Nanobody variants against NADH dehydrogenase 1 alpha subcomplex subunit 2

The target was NADH dehydrogenase [ubiquinone] 1 alpha subcomplex subunit 2.

Target sequence: MAASVVRGIGSNLAKNLREIRLHLCQTSPASQGARDFVEQHYVELKKANPTFPILIRECSGVQPKLWARSDFGKESSVALDNMNADQVAKVLETVVTS

Starting nanobody, numbered sequentially along the chain: EVQLVESGGRLVRTGGSLRLSCAASGRLDNILMTGWFRQAPGKEREVVAAIEWKSGSTWHADFVKGRFTISRDNAKNTVYLQMNSLKPEDTAVYYCAALLINSDSERAYQYWGQGTQVTVSS

Modelled complex:
Amino acid sequence: MAASVVRGIGSNLAKNLREIRLHLCQTSPASQGARDFVEQHYVELKKANPTFPILIRECSGVQPKLWARSDFGKESSVALDNMNADQVAKVLETVVTS
Amino acid sequence: EVQLVESGGRLVRTGGSLRLSCAASGRLDNILMTGWFRQAPGKEREVVAAIEWKSGSTWHADFVKGRFTISRDNAKNTVYLQMNSLKPEDTAVYYCAALLINSDSERAYQYWGQGTQVTVSS
Repeated sequence: MAASVVRGIGSNLAKNLREIRLHLCQTSPASQGARDFVEQHYVELKKANPTFPILIRECSGVQPKLWARSDFGKESSVALDNMNADQVAKVLETVVTS
Repeated sequence: EVQLVESGGRLVRTGGSLRLSCAASGRLDNILMTGWFRQAPGKEREVVAAIEWKSGSTWHADFVKGRFTISRDNAKNTVYLQMNSLKPEDTAVYYCAALLINSDSERAYQYWGQGTQVTVSS
């Protein structure tokens, strides 16, 4: 699908955001896309944004969810249930550019 | 609360074209993306395409690239799926769905239409 999450997002995480948290379950089918996204793209994304906090929170049974914190403490979240890695990447790109 | 109503599904022959519509109404300000899904008899529901609500940026599944195009009419709050070069394996019920920002739902796509049947005959 997309060539690279880094190409779609680049080094632009800090322009609108201060922190990203990704919640996921280690084993559930609903979190498979979130786990795949981390495995496929986390290192690359972190290299492009080395000082930006990207937190991966693994908990048994947790709903996969993307949390984004912006200026003034504002937080947003997006549910990621049953998405594949490409869909998760597209959601992150959308949140970053919004 | 978001209401989604699909229309446009019908019987078409292999190689034919069809355009599906999804009219959105209600409280639309928290929609992040709208997507088209399909479910064939005996198969799991699968995502076909999605469009960012504000920007109009699109995504298409690999199995429909080059044949299907998602688009949006901003003035009408309507999302379309243009389907070209249809094959019998495209036969399915097609659903429109909305992904919201800041939803407490246990589902990523919280709001769904009733579906519209597309049948592609050989």

All structures and binding outcomes here were computed predictions, not laboratory measurements.

Trial 1 made E52W and I101H in the starting design, the initial baseline. In CDR2, Glu52 had formed a salt bridge with target Lys90 and a hydrogen bond with Thr94, while in CDR3, Ile101 had rested against target Ser76. After these edits, the binder was predicted to bind far more loosely. It had no reliable pose. Tryptophan may have crowded the target helix, but the histidine could also have been responsible.

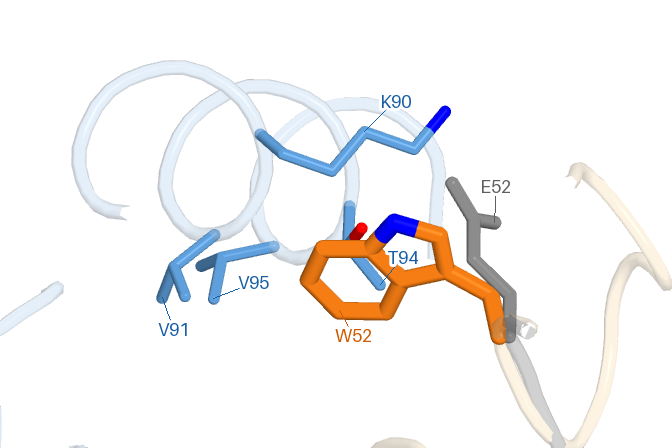
E52W overlaid on the baseline pose, with the old side chain gray, the new one orange, and target Lys90, Val91, Thr94 and Val95 blue. Each close-up shows one of several predicted models, with close polar atoms joined by dashes; the text goes by what most predictions agree on, which may be fewer bonds.

Trial 2 combined I101E and S103G in CDR3, where Ile101 had touched target Ser76 and Ser103 had grazed target Lys65. Predicted binding was sharply down against the baseline. No dependable placement emerged. A new charge beside the target strand or a more flexible loop could explain this.

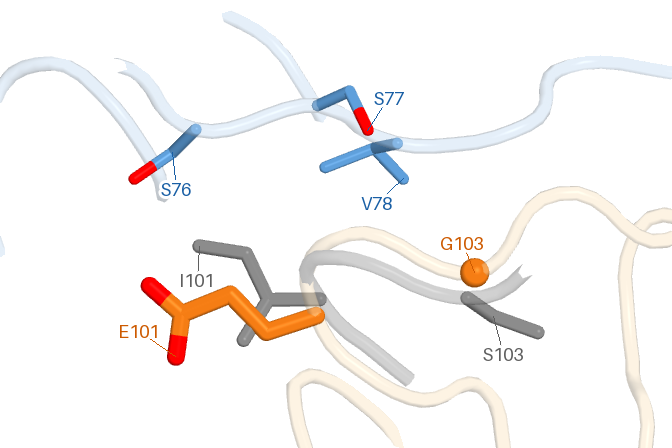
I101E and S103G overlaid on the baseline pose, with target Ser76, Ser77 and Val78.

Trial 3 paired W59S in CDR2 with N102S in CDR3. Trp59 had lain against target Met1 and Gln87, and Asn102 had touched target Ser76 and hydrogen-bonded to the backbone of Ser77. The pair impaired predicted binding. The new contacts were uncertain, though both serines presumably offered less packing surface than the residues they replaced.

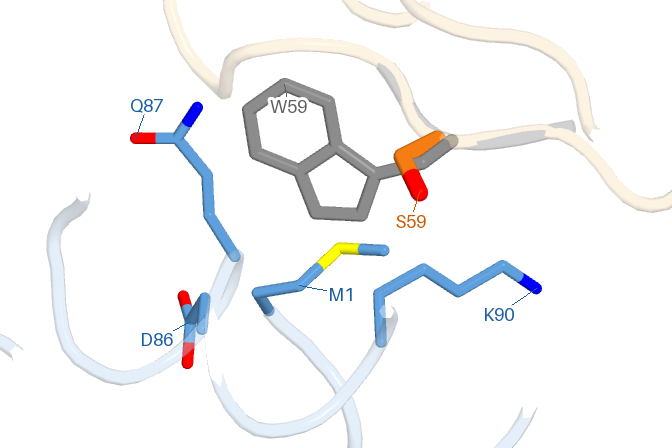
W59S overlaid on the baseline pose, with target Met1, Asp86, Gln87 and Lys90.

Trial 4 made S103Y and A108V in CDR3. Ser103 had just reached target Lys65, while Ala108 had nestled against target Ala79, Leu80 and Asp81. Introducing the edits greatly lowered modelled binding. The binder could not be placed confidently. Both side chains grew, and either may have exceeded the available space.

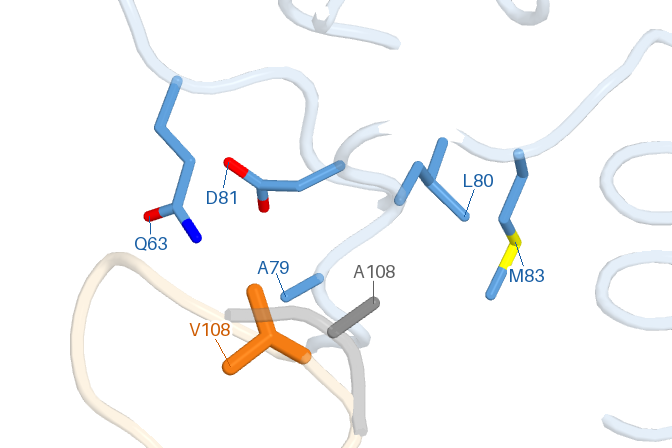
A108V overlaid on the baseline pose, with target Ala79, Leu80, Asp81 and Met83.

Trial 5 combined L32T in CDR1 with Y109I in CDR3. Leu32 had packed against target Val78 and Thr94, and Tyr109 had brushed target Met83. Computationally, this variant bound much less favorably than the baseline. Its pose was unresolved. The shorter, more polar threonine may have covered the hydrophobic surface poorly, although losing the tyrosine ring could also have mattered.

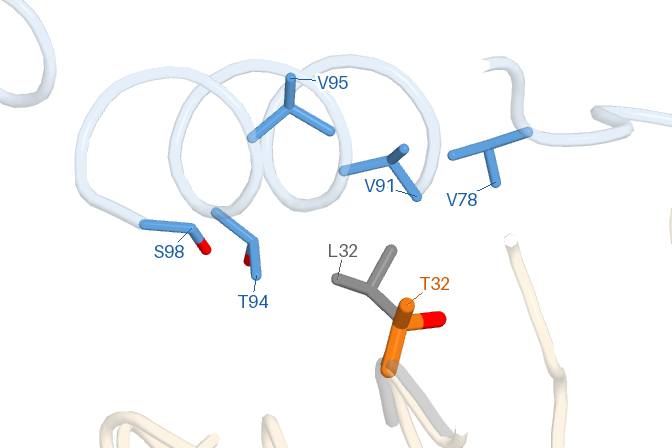
L32T overlaid on the baseline pose, with target Val78, Val91, Thr94 and Val95.

Trial 6 made S55T at a CDR2 position with no consistent target contact. The predicted effect on target engagement was negligible, and the edit was not kept. Thr55 also made no lasting contact, although binder Trp59 gained one with target Lys90. An extra methyl group away from the interface probably had little to act on.

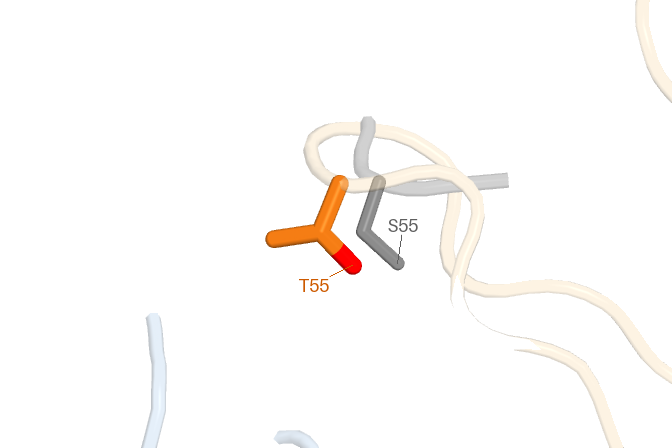
S55T, with no target residue close enough to be drawn.

Trial 7 made T58A in CDR2, where Thr58 had only grazed target Lys90. After this edit, the binder was predicted to bind more tightly, and it became the baseline. Ala58 touched Lys90 just as lightly, so its contacts did not explain the gain. An indirect effect on its binder neighbors Ser57 and Trp59 was one possibility.

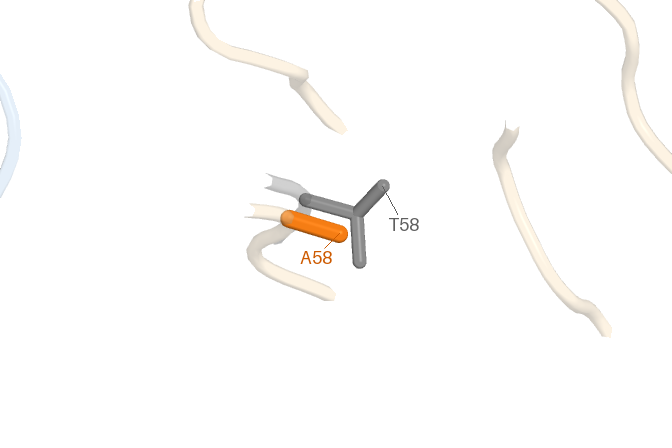
T58A, with no target residue close enough to be drawn.

Trial 8 paired E52S with W59E. Glu52 had bonded to target Lys90 and Thr94, and in this baseline Trp59 had covered target Asp86, Gln87 and Lys90. Computed binding was far below the baseline. No trustworthy pose remained. Replacing a broad ring with a negative charge near target Asp86 was a plausible cause, but the two edits were not separated.

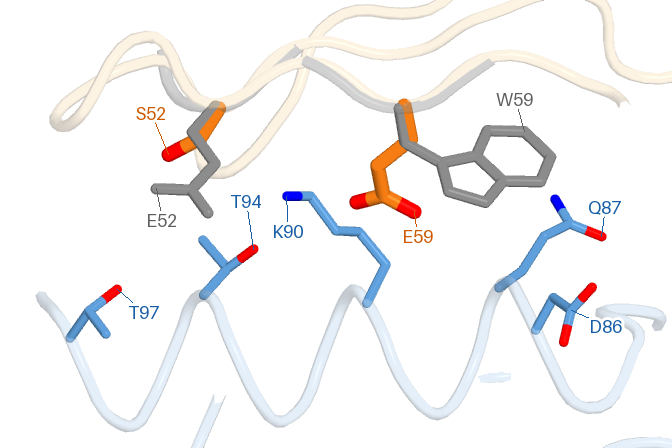
W59E and E52S overlaid on the baseline pose, with target Asp86, Gln87, Lys90 and Thr94.

Trial 9 made L99Q and L100I in CDR3. Leu99 had sat against target Val78 and Met83, while Leu100 had skimmed target Ser77 and Val78. Together the edits severely impaired predicted binding. The new contacts could not be trusted. A polar amide probably suited that hydrophobic patch poorly, and the beta-branched isoleucine may also have disturbed the loop.

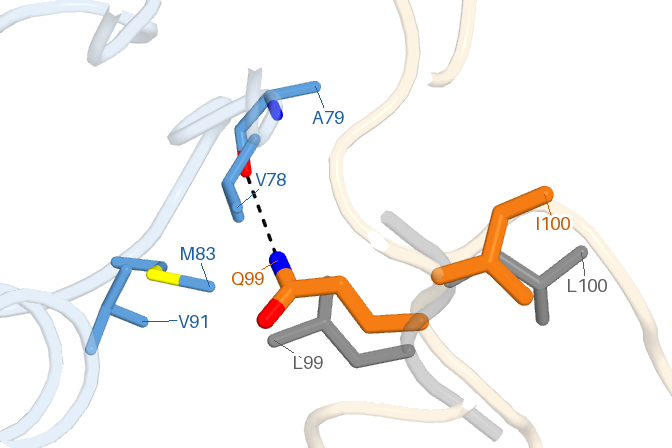
L99Q and L100I, with target Val78, Ala79, Met83 and Val91.

Trial 10 combined L32F and N102M. Leu32 had spanned target Val78 and Thr94, and Asn102 had paired with the backbone of target Ser77. Introducing both lowered expected binding by a wide margin. The binder's position was uncertain. Phenylalanine may have fitted badly between the target's strand and helix, or methionine may have unsettled the backbone pairing.

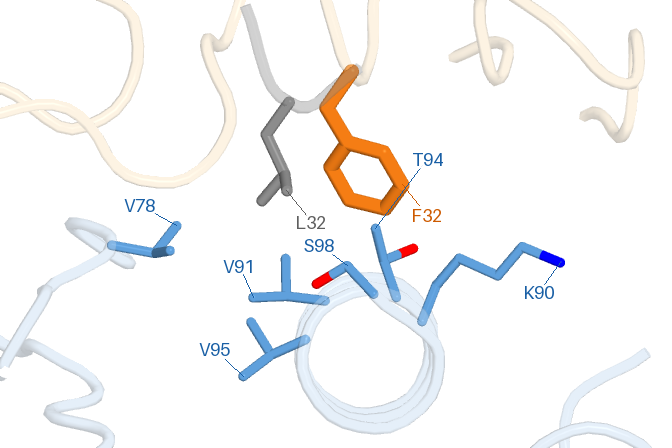
L32F, with target Val78, Val91, Thr94 and Val95.

Trial 11 made M33W in CDR1 and R107D in CDR3. Met33 had leaned on target Lys90, and Arg107 had lightly touched target Gln63, Ala79 and Asp81. Computationally, the variant compared very unfavorably with the baseline. It lacked a convincing pose. A rigid indole may not have fitted where flexible methionine did, though a contribution from the aspartate could not be excluded.

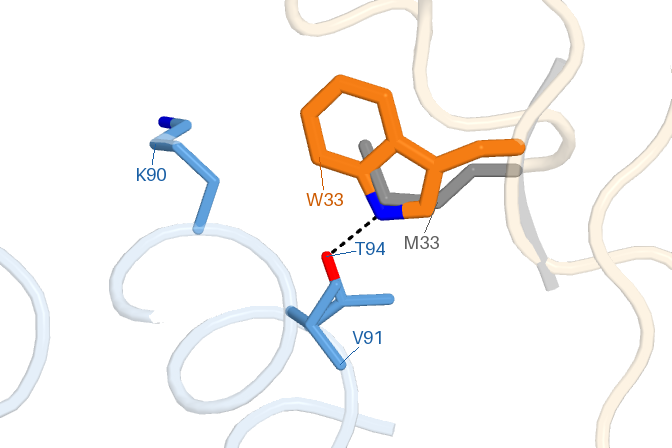
M33W, with target Lys90, Val91 and Thr94.

Trial 12 made L32H alone, replacing the leucine that had contacted target Val78 and Thr94. The predicted effect was a large reduction in target engagement. No reliable pose was found, and here a single edit was responsible. Together with the threonine and phenylalanine variants, this suggested that the site preferred an aliphatic side chain of leucine's size and shape.

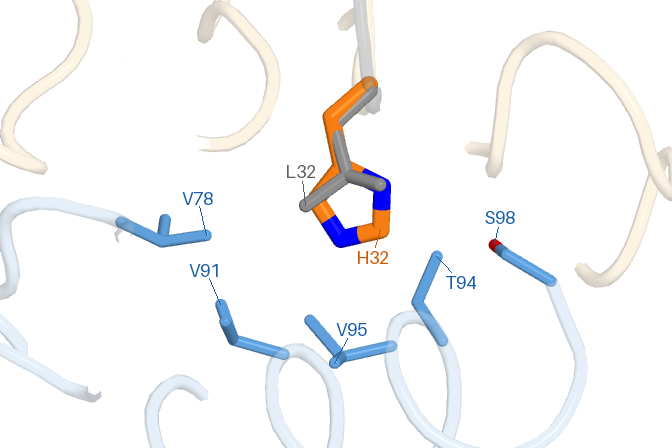
L32H overlaid on the baseline pose, with target Val78, Val91, Thr94 and Val95.

Trial 13 made A108P, where alanine had fitted against target Ala79, Leu80 and Asp81. After this edit, the binder was expected to bind much more loosely. Its contacts were unresolved. Proline adds bulk, restricts the backbone and removes an amide hydrogen, any of which could have spoiled a close fit. The earlier valine variant was also consistent with limited room.

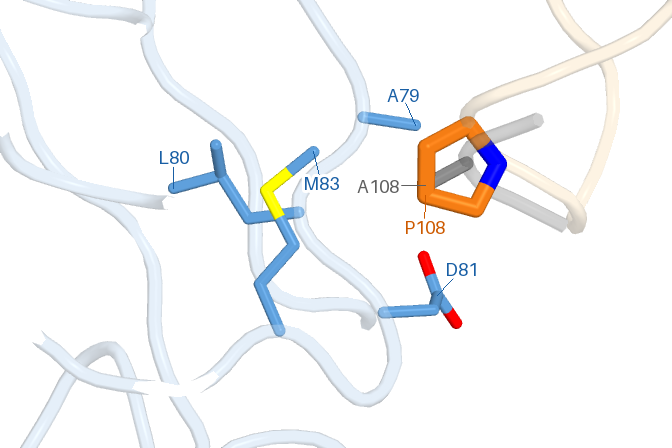
A108P, with target Ala79, Leu80, Asp81 and Met83.

Trial 14 combined T34I in CDR1 with S55T in CDR2. Neither original residue had kept a steady contact with the target. Predicted binding was up against the baseline, and both edits were carried forward. The new residues made no steady contact either, leaving the gain unexplained by contacts. The earlier neutral result for S55T hinted that Ile34 helped, perhaps by supporting CDR1, but T34I was never tested alone.

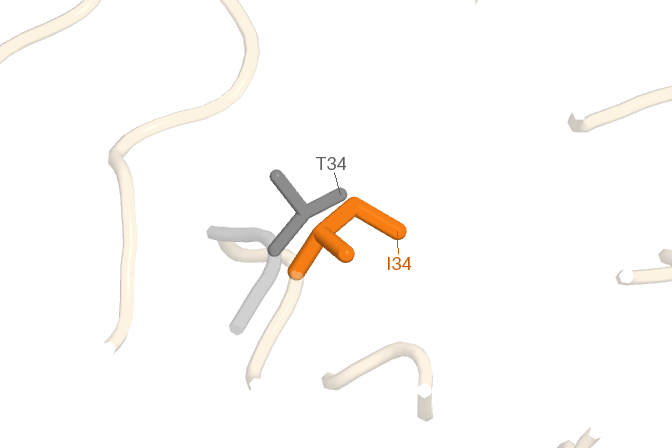
T34I, with no target residue close enough to be drawn.

Trial 15 made S57M in CDR2 and S105A in CDR3. Ser57 had hydrogen-bonded to target Lys90, and the backbone of Ser105 to target Gln63. These edits strongly impaired modelled binding. No pose could be assigned with confidence. Methionine could not replace the serine hydroxyl, whereas alanine could in principle keep a backbone bond, so S57M was the likelier cause, though an unproven one.

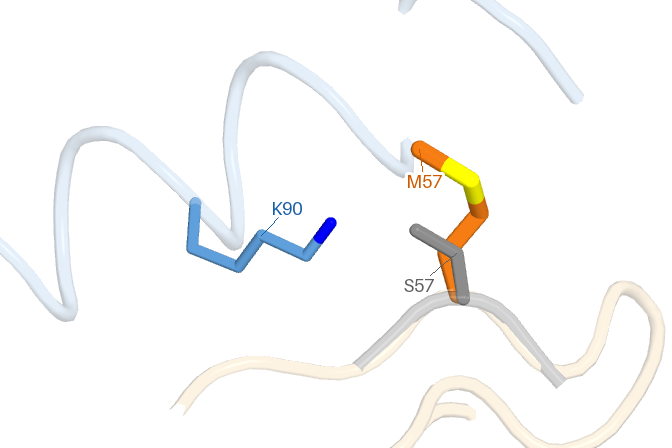
S57M overlaid on the baseline pose, with target Lys90.

Trial 16 paired M33Y with W59Y. Both original residues had touched target Lys90, and Trp59 had also covered target Asp86 and Gln87. Introducing the tyrosines lowered predicted binding steeply. The arrangement of the complex was uncertain. A stiffer side chain at binder position 33, a smaller ring at 59, or both may have matched the helix less well.

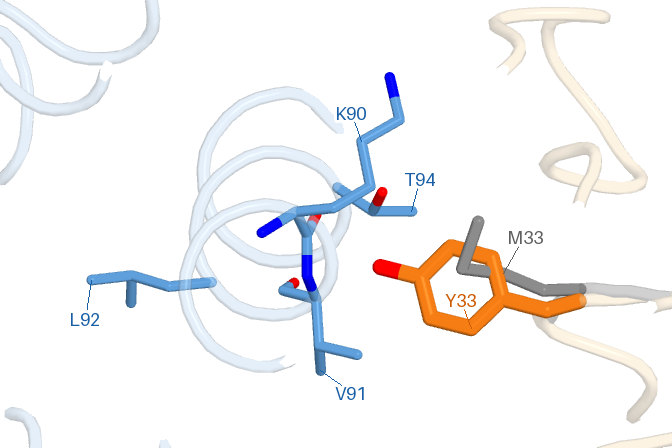
M33Y overlaid on the baseline pose, with target Lys90, Val91, Leu92 and Thr94.

Trial 17 combined E52G and R107E. Glu52 had held its salt bridge to target Lys90 and hydrogen bond to Thr94, while Arg107 had brushed target Gln63, Ala79 and Asp81. Computationally, this variant bound more favorably than the baseline and replaced it.

Gly52 only grazed target Thr94, and Glu107 only grazed target Ala79. However, binder Leu32 now reached target Val95, and binder Met33 gained target Val91 and Thr94. Removing the glutamate side chain may have let CDR1 settle against the helix, with the added packing outweighing the lost salt bridge. Neither edit was isolated, so the credit belonged to the pair.

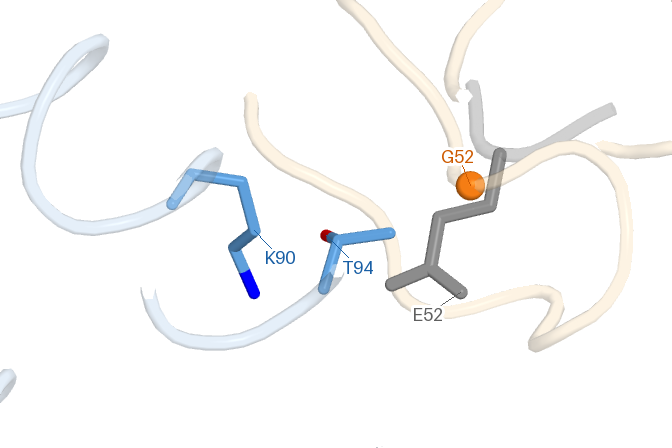
E52G, with target Lys90 and Thr94.

Trial 18 made L99R, replacing the leucine that had rested on target Val78 and Met83. Predicted target engagement was greatly reduced relative to the baseline. Arg99 kept both contacts and added a hydrogen bond to the backbone of target Ala79. Elsewhere, binder Met33, framework Val47 and Trp59 lost their contacts with target Lys90, Gln87 and Asp86, respectively. Accommodating a long, charged side chain on a hydrophobic patch probably shifted the binder away from the helix.

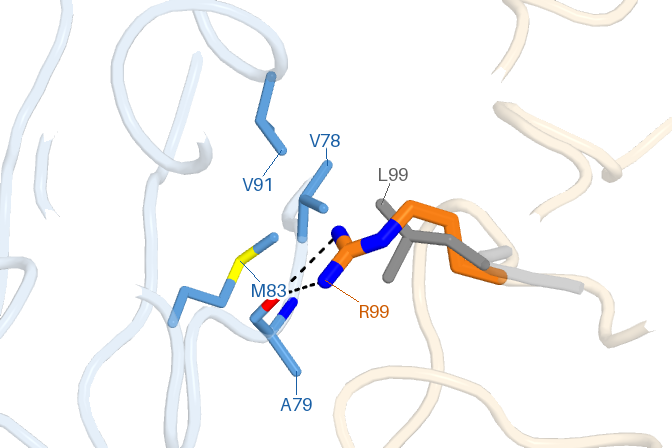
L99R, with target Val78, Ala79, Met83 and Val91.

Trial 19 paired L99M with N102T. Leu99 had contacted target Val78 and Met83, and Asn102 had bonded to the backbone of target Ser77. After these edits, the binder was predicted to bind more loosely, and the baseline stood.

Met99 kept target Val78 but exchanged Met83 for Val91, while Thr102 preserved the backbone pairing. Binder Ile101 gained target Val95, and the backbone bond from Ser105 moved from target Gln63 to Lys65, with binder Glu106 taking over Gln63. Binder Leu32 and Val47 lost target Val78 and Gln87, respectively. The interface seemed to have slid into a poorer fit, which either edit could have caused.

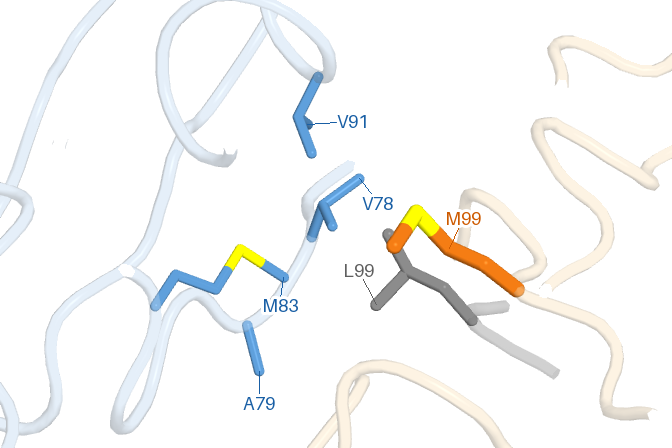
L99M, with target Val78, Ala79, Met83 and Val91.

The best design overall came from trial 17 and carried T34I, E52G, S55T, T58A and R107E. It was predicted to bind far better than the starting design, with a confidently modelled interface.

Final sequence: EVQLVESGGRLVRTGGSLRLSCAASGRLDNILMIGWFRQAPGKEREVVAAIGWKTGSAWHADFVKGRFTISRDNAKNTVYLQMNSLKPEDTAVYYCAALLINSDSEEAYQYWGQGTQVTVSS

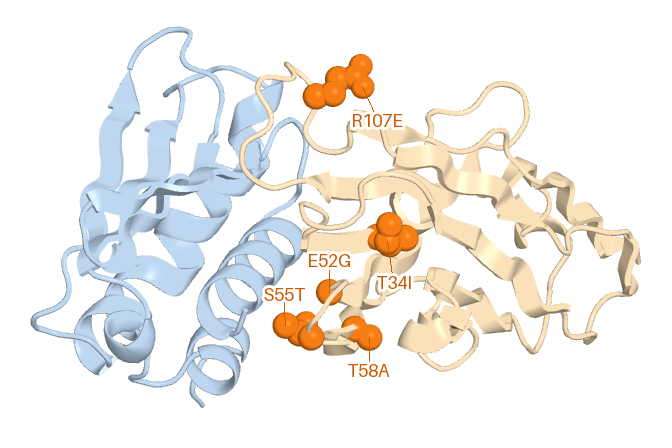
The whole final complex, with the target pale blue, the binder pale orange and the side chains that differ from the start shown as orange spheres.

The predictions favored a binder that laid aliphatic side chains across the hydrophobic surface between the target's strand and helix. Binder Leu32 covered target Val78, Thr94 and Val95, Leu99 covered target Val78 and Met83, and the small Ala108 fitted against target Ala79 and Leu80. Single edits supported all three choices.

Evidence for the other positions came from paired edits or contacts alone. Along the helix, the predictions favored a flexible Met33 against target Lys90, Val91 and Thr94, a broad Trp59 over target Asp86, Gln87 and Lys90, and a small, polar Ser57 bonded to Lys90. Along the strand, they favored Asn102 paired with the backbone of target Ser77. Binder Val47, Ser105 and Tyr109 completed the interface at target Gln87, Gln63 and Met83, respectively.

The predictions disfavored polar or aromatic replacements at binder position 32, polar or charged ones at 99, and valine or proline at 108, along with variants that put a ring at 33 or gave up Trp59. The salt bridge to target Lys90 was dispensable in at least one setting. Every predicted gain left the main hydrophobic residues in place and changed positions around them.